# Nanobody substitutions against a Phaseolus angularis pentatricopeptide repeat-containing protein

Target, the pentatricopeptide repeat-containing protein sequence: MSNKQKIHLHCHSRPPSPDHDNVHNSVSQFRSMFHMRPLPSIYQFGQILGSLTRMKHYSTTTSLFKQMELKGIQSNLVILNIVIYCFWSLS

Starting nanobody, numbered sequentially and not by an antibody scheme: EVQLVESGGGLVQPGGSLRLSCAASGGTDRYNVMGWFRQAPGKEREFVAAIILSGGITAYADSVKGRFTISADNSKNTAYLQMNSLKPEDTAVYYCAKMRYFRFADWGQGTLVTVSS

Co-folded model of the target and the binder:
Amino acid sequence: MSNKQKIHLHCHSRPPSPDHDNVHNSVSQFRSMFHMRPLPSIYQFGQILGSLTRMKHYSTTTSLFKQMELKGIQSNLVILNIVIYCFWSLS
Amino acid sequence: EVQLVESGGGLVQPGGSLRLSCAASGGTDRYNVMGWFRQAPGKEREFVAAIILSGGITAYADSVKGRFTISADNSKNTAYLQMNSLKPEDTAVYYCAKMRYFRFADWGQGTLVTVSS
């Protein structure tokens, strides 16, 4: 093992942004949940929306929430607070 | 100051319906949000439903989904709770609340709903 490659390895590779990959995976997971039977709990939907909000992906969060509404999935207080926070943050 | 006036409570048989109203007066946050909470004797106050008046975005507690519907008339600064298929466990004092700074901070005096045969 060569420590001489430290500078070389540091310049060599830049992994994909973990934030970008996490957003893509979260959106895919959220959308796939619409097709599960039985439907996942509202808590599981909320966990993904909360995670996206903590990562400051406010527009993504509100878009997924809108899809949830179009599917007739009734929200809870936790998700409502997330959506209000996202609206406030976008304005 | 913000004042909230609830009405529509009463005695109803199981399976029956009631409609609660809450008229708000006074200023509001950027996103006018009203909700309903309830408190049964010896229990903590619990969330029932909430609405963003201008957008019609709603949320419900699991225990009331499919039975209760929150709605609003934004021009009257009023929220409504339509309660259908009422059960004895819905017996409580129902409080209207209004959000400020992301918290339900303004509260009405409450209206009693009793569901009993």

Every structure and every gain, loss or lack of change described here is a computational estimate, not a measurement.

## CDR3 and CDR2 at the target surface

The first candidate makes the substitution Tyr101Pro in the binder's CDR3, where the tyrosine has no stable contact with the target. By the score it is far inferior to the starting design, which remains the template for further substitutions. No reliable binding pose emerges. Proline restricts the backbone and removes an amide hydrogen, so it may distort the loop.

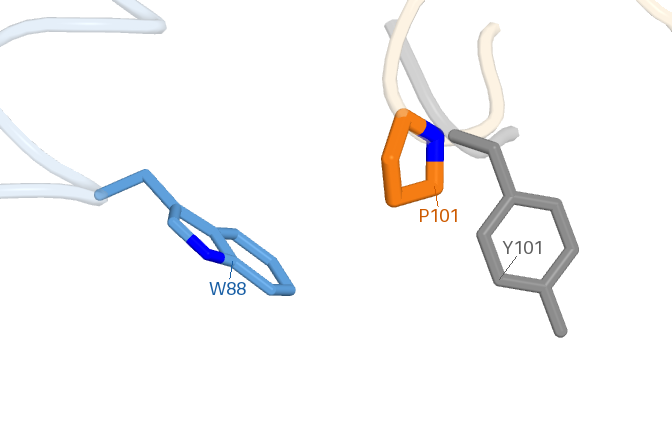
Tyr101Pro near target Trp88, with the old side chain in gray, the new one in orange and target residues in blue. Here and below, any dashes link polar atoms that lie close in one sampled model; the description keeps to bonds found in a majority of the models.

Phe104Leu replaces a CDR3 ring that only grazes target Leu77. This candidate is also far inferior, and its placement on the target is uncertain. So marginal a contact does not explain the loss; the ring may instead support the nanobody's own loop.

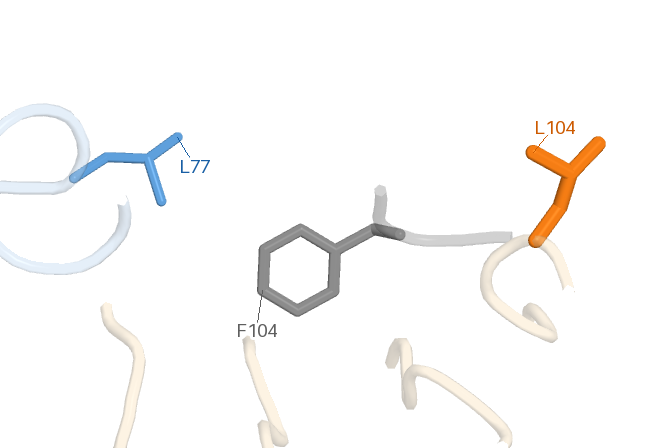
Phe104Leu beside target Leu77.

Ile57Glu and Ala59Val come together in CDR2. Ile57 lies against target Phe65 and Phe87, and Ala59 against target Ser75, Asn76 and Leu80. The score places the pair far below the template, with no dependable pose. A carboxylate between aromatic rings and added bulk in a close fit are both plausible causes.

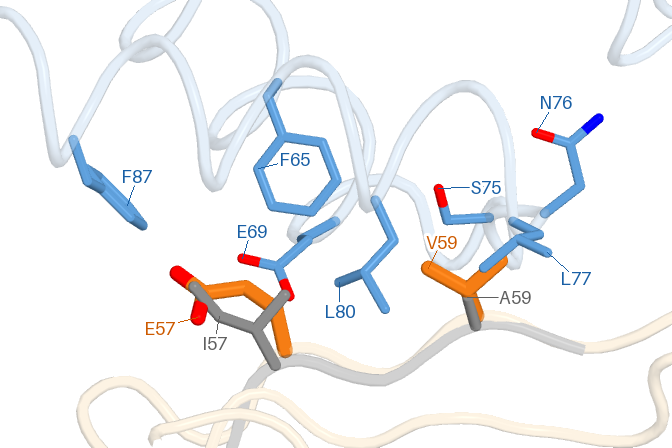
Ile57Glu and Ala59Val with target Phe65, Ser75, Asn76, Leu80 and Phe87.

The next candidate combines Phe102Tyr with Phe104Leu. In the template, Phe102 meets target Ile84, Tyr85 and Trp88, while Phe104 brushes target Leu77. The result is far inferior by the score and has no well-defined complex. Phe104Leu does the same alone, so little can be learned about the tyrosine.

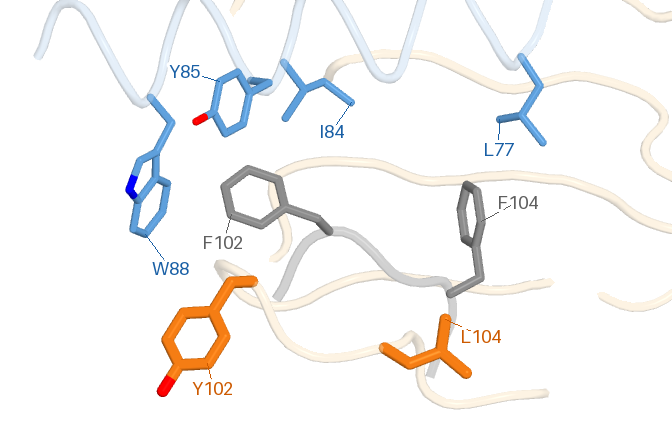
Phe102Tyr and Phe104Leu with target Leu77, Ile84, Tyr85 and Trp88.

## Along the target helix from Leu77 to Trp88

Tyr31Arg in CDR1 is paired with Ile52Val in CDR2. Tyr31 rests on target Phe87 and Trp88 and hydrogen-bonds to the Phe87 backbone; Ile52 contacts target Leu80, Ile84 and Phe87. The candidate proves far inferior, and the model cannot place it reliably. Losing an aromatic ring or shortening the isoleucine could each weaken this hydrophobic contact.

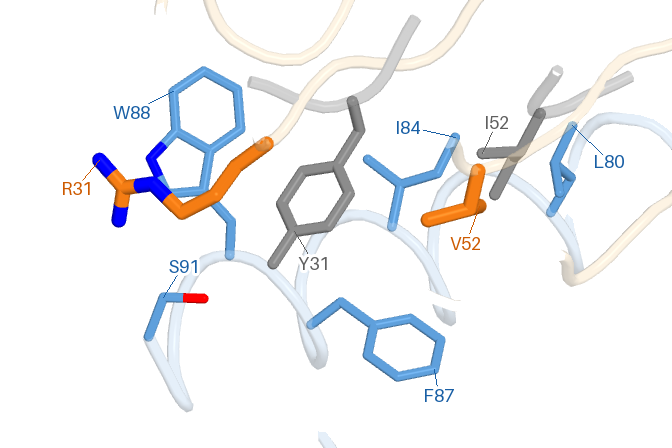
Tyr31Arg and Ile52Val with target Leu80, Ile84, Phe87 and Trp88.

Tyr31Phe removes the hydroxyl from that same CDR1 ring, while Met99Arg replaces a CDR3 side chain lying on target Ile84. This candidate is superior by the score and becomes the template. Phe31 loses the backbone hydrogen bond but stays on target Phe87 and Trp88. Arg99 keeps the Ile84 contact and adds a hydrogen bond to target Asn81. Nearby, binder Tyr101 now reaches target Trp88, and binder Phe102 leaves Ile84. Arginine plausibly suits the site because its aliphatic stem can cover a hydrophobic residue while its tip reaches a polar one, although neither substitution is tested alone.

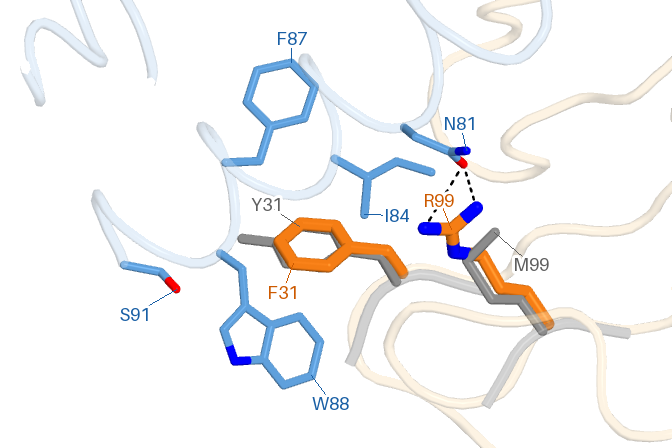
Tyr31Phe and Met99Arg with target Asn81, Ile84, Phe87 and Trp88.

Tyr101Gly removes the side chain now touching target Trp88, and is accompanied by Phe104Leu at the edge of target Leu77. By the score the candidate is far inferior to the new template, with no trustworthy pose. Glycine may loosen CDR3, but the leucine could account for the result by itself.

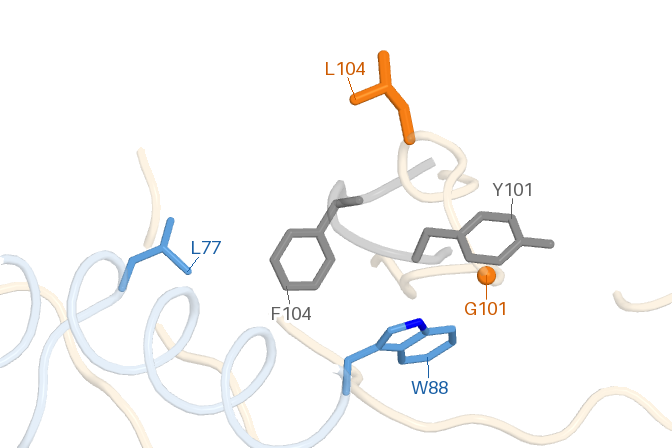
Tyr101Gly and Phe104Leu with target Leu77 and Trp88.

Ala59Gly deletes the methyl group facing target Ser75, Asn76 and Leu80, and Phe104Ile puts a branched side chain in place of the ring near target Leu77. The combination is far inferior, and its binding mode is unresolved. Isoleucine may fail to replace the ring just as leucine does, and glycine may leave a gap.

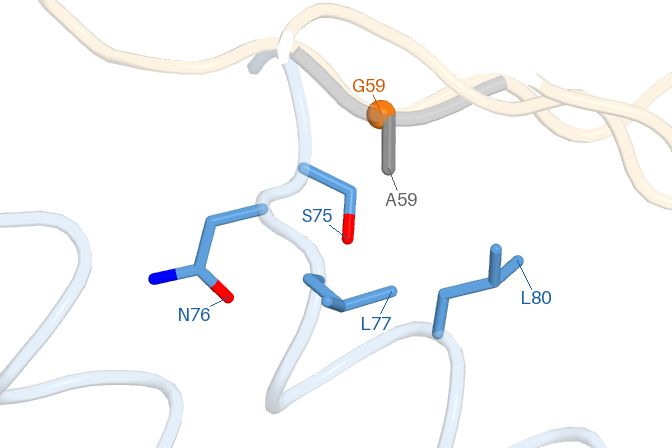
Ala59Gly with target Ser75, Asn76, Leu77 and Leu80.

Arg30Phe and Phe102Tyr alter two binder residues that flank target Trp88. Arg30 also hydrogen-bonds to target Ser91, and Phe102 also touches target Tyr85. This candidate is inferior by the score. Phe30 retains the Trp88 contact but cannot form the hydrogen bond, and Tyr102 keeps only Tyr85. Either loss could be responsible.

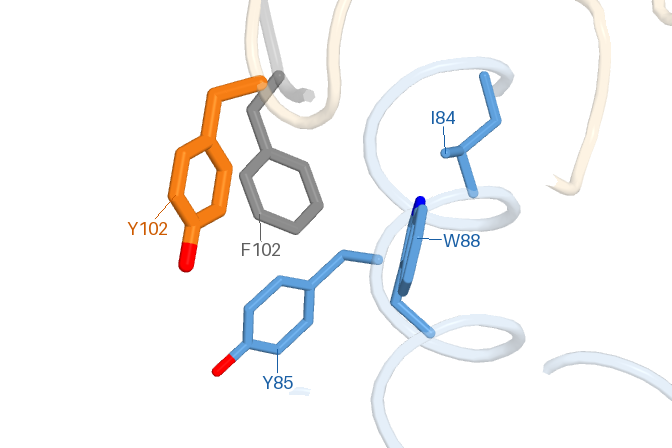
Phe102Tyr with target Ile84, Tyr85 and Trp88.

Phe31Tyr restores the hydroxyl on the ring against target Phe87 and Trp88, while Arg99Glu reverses the charge beside target Asn81 and Ile84. The score ranks this candidate as far inferior. The nanobody adopts a different pose: Tyr31 moves to target Phe65, Lys66 and Glu69, and Glu99 forms a salt bridge with target Lys66 and touches Phe87. Since Tyr31 is compatible with the original pose in the starting design, glutamate is the likelier cause.

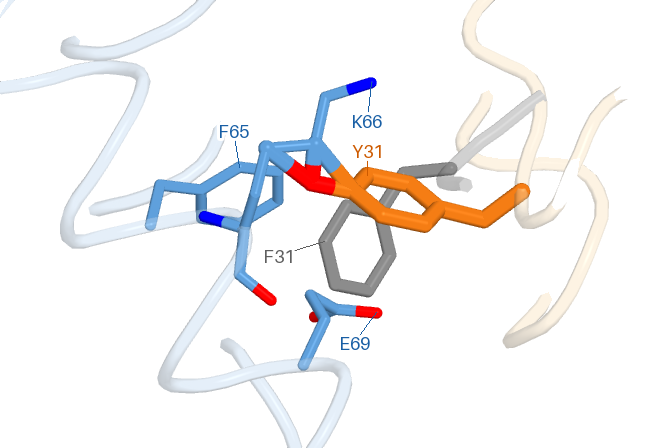
Phe31Tyr with target Phe65, Lys66 and Glu69.

## CDR2 and its neighbours at target Leu80 and Ile84

Ala50Ser and Ile52Arg both make CDR2 more polar. Ala50 makes only glancing contact with target Leu80, whereas Ile52 sits on Leu80 and Ile84. The pair is far inferior by the score, and no convincing complex forms in the model. Burying arginine against these aliphatic residues is probably costly; the serine's share is unknown.

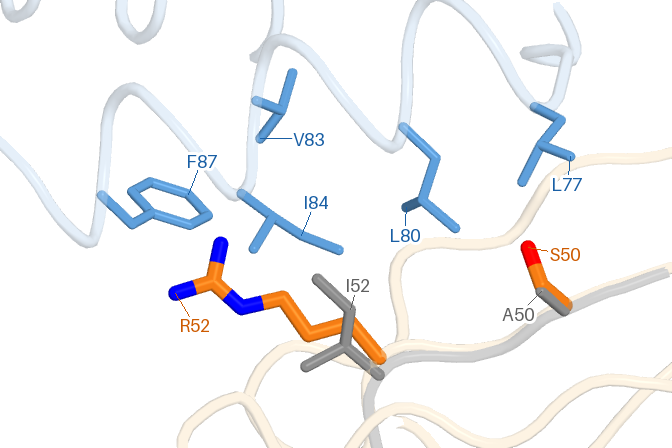
Ala50Ser and Ile52Arg with target Leu77, Leu80, Val83, Ile84 and Phe87.

Ile52Lys changes only the residue on target Leu80 and Ile84. It too is far inferior and lacks a reliable pose. This isolates position 52, and the likely reason is that a charged amine gives up its water without finding a partner on the hydrophobic surface.

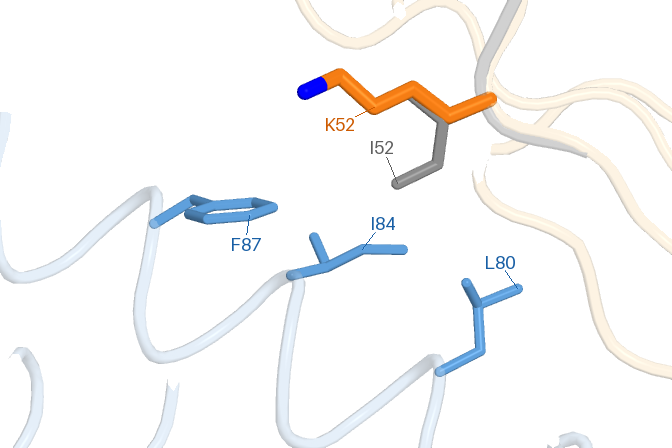
Ile52Lys with target Leu80, Ile84 and Phe87.

Ala59Val, now on its own, enlarges the side chain against target Ser75, Asn76 and Leu80. By the score it is far inferior, with the nanobody's position left uncertain. Valine may crowd the target loop, which hydrogen-bonds backbone to backbone with the adjacent binder Tyr60. This substitution could also explain the earlier result with Ile57Glu.

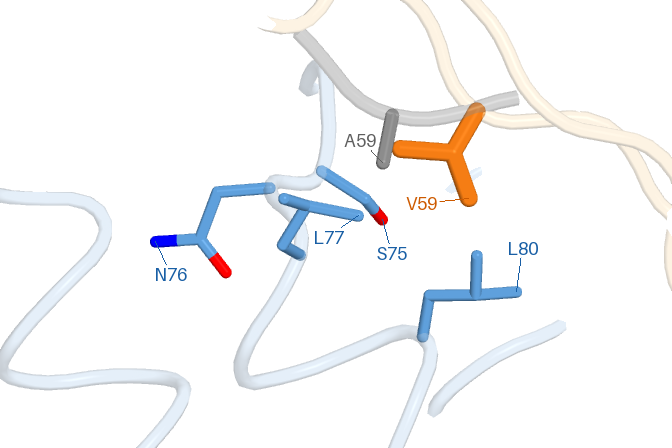
Ala59Val with target Ser75, Asn76, Leu77 and Leu80.

Ile57Arg introduces a charge against target Phe65 and Phe87, and Arg99Gly removes the side chain spanning target Asn81 and Ile84. The candidate is far inferior to the template and yields no credible pose. Two contact sites are disturbed at once, so their contributions cannot be separated.

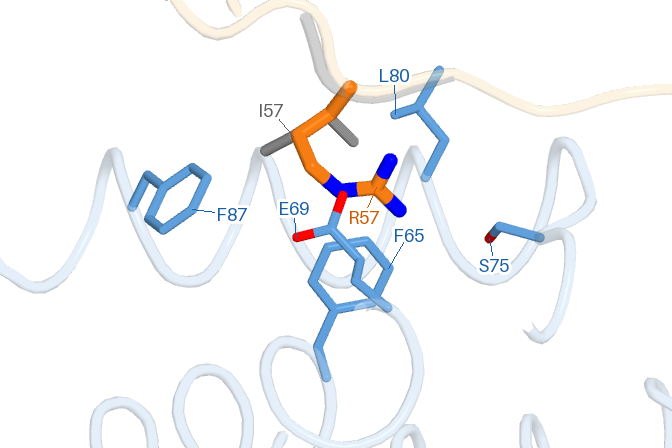
Ile57Arg with target Phe65, Glu69, Ser75, Leu80 and Phe87.

Val33Phe enlarges a CDR1 residue on target Ile84, while Phe104Asn puts a small amide where the ring skims target Leu77. The score again shows a far inferior candidate, and the pose is undetermined. Phe33 may be too bulky, but every candidate lacking Phe104 fares this way, so that loss may suffice.

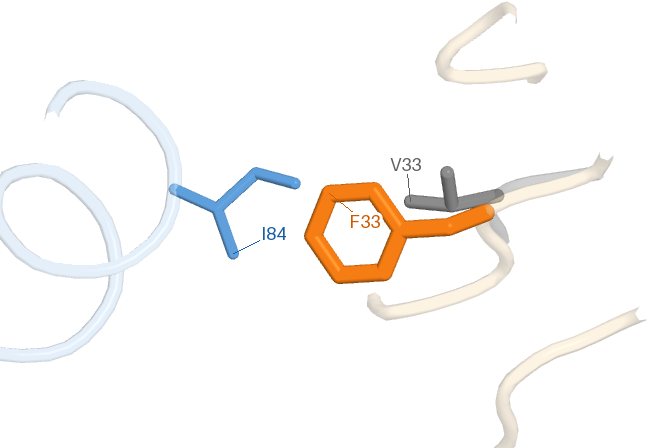
Val33Phe beside target Ile84.

## The rim at target Phe87, Trp88 and Ser91

Arg30Lys keeps the positive charge on the CDR1 residue that lies against target Trp88 and hydrogen-bonds to target Ser91. It is superior by the score and is carried into the template. Lys30 touches both target residues, although this model shows no hydrogen bond. The contacts do not clearly explain the gain; the slimmer side chain may simply fit this edge more easily.

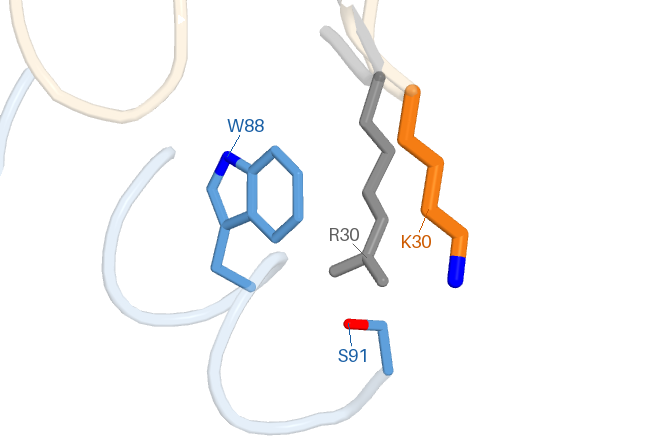
Arg30Lys with target Trp88 and Ser91.

Gly55Leu adds a side chain at a CDR2 position with no persistent target contact, and Tyr101Arg replaces the ring on target Trp88. The score finds this candidate superior, and both substitutions join the template. Leu55 reaches target Phe87, while Arg101 preserves the Trp88 contact. Leucine may extend the hydrophobic cover, and arginine can form a cation–π interaction with tryptophan, but the gain cannot be assigned to either alone.

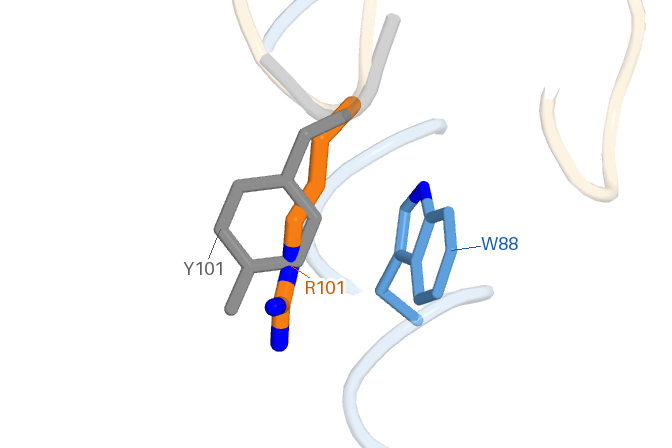
Tyr101Arg beside target Trp88.

Phe31His changes the ring on target Phe87 and Trp88, and Leu55Trp enlarges the residue on target Phe87. This candidate is inferior by the score, so the template stands. Both new side chains keep the same partners, and the contacts alone do not explain the decline. Histidine may be too polar for this patch, or tryptophan too large.

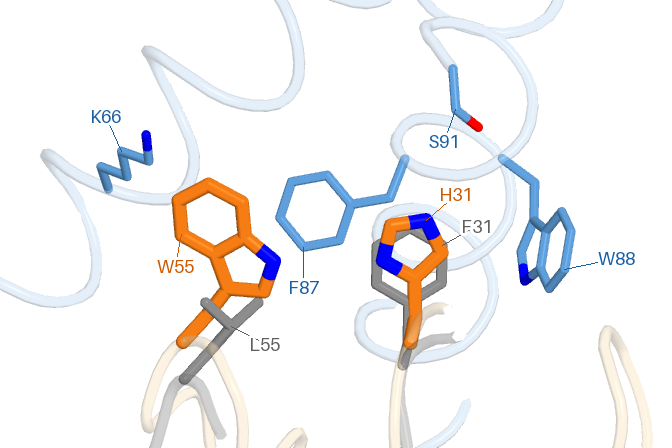
Phe31His and Leu55Trp with target Lys66, Phe87, Trp88 and Ser91.

## The interface as a whole

The best design carries Arg30Lys, Tyr31Phe, Gly55Leu, Met99Arg and Tyr101Arg. It is far superior to the start by the score, and its interface is predicted with confidence.

Final nanobody: EVQLVESGGGLVQPGGSLRLSCAASGGTDKFNVMGWFRQAPGKEREFVAAIILSLGITAYADSVKGRFTISADNSKNTAYLQMNSLKPEDTAVYYCAKRRRFRFADWGQGTLVTVSS

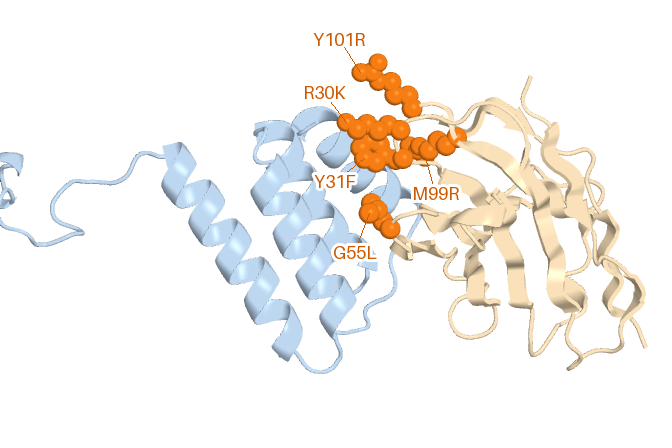
The final complex, with the target in pale blue, the binder in pale orange and side chains that differ from the start as orange spheres.

The predictions favor a binder that covers the target's hydrophobic Leu80, Ile84, Phe87 and Trp88 with nonpolar side chains. Binder Phe31 lies on Phe87 and Trp88, Val33 on Ile84, and Phe102 on Tyr85 and Trp88. In CDR2, Ile52, Leu55 and Ile57 gather around target Phe87, with Ile52 also reaching Leu80 and Ile57 reaching Phe65. Alanine at binder position 59 appears to be the size that fits against target Ser75 and Asn76. The unchanged framework contributes as well: Phe47 touches target Leu77, Tyr60 and Lys65 touch target Gln74, and Asp62 hydrogen-bonds to target Tyr43.

Long, positively charged side chains are favored where the stem can lie on the target and the tip can find a polar or aromatic partner. Binder Arg99 spans target Ile84 and Asn81, Arg101 meets Trp88, and Lys30 lies along Trp88 and hydrogen-bonds to Ser91 in the final model.

The clearest things to avoid in the binder, each tested alone, are lysine at 52, valine at 59, proline at 101 and leucine in place of Phe104, a residue that seems to matter despite its slight contact. Charge at 57, glutamate or glycine at 99, and polar replacements for Phe31 such as arginine or histidine are also disfavored, though only on the evidence of paired substitutions.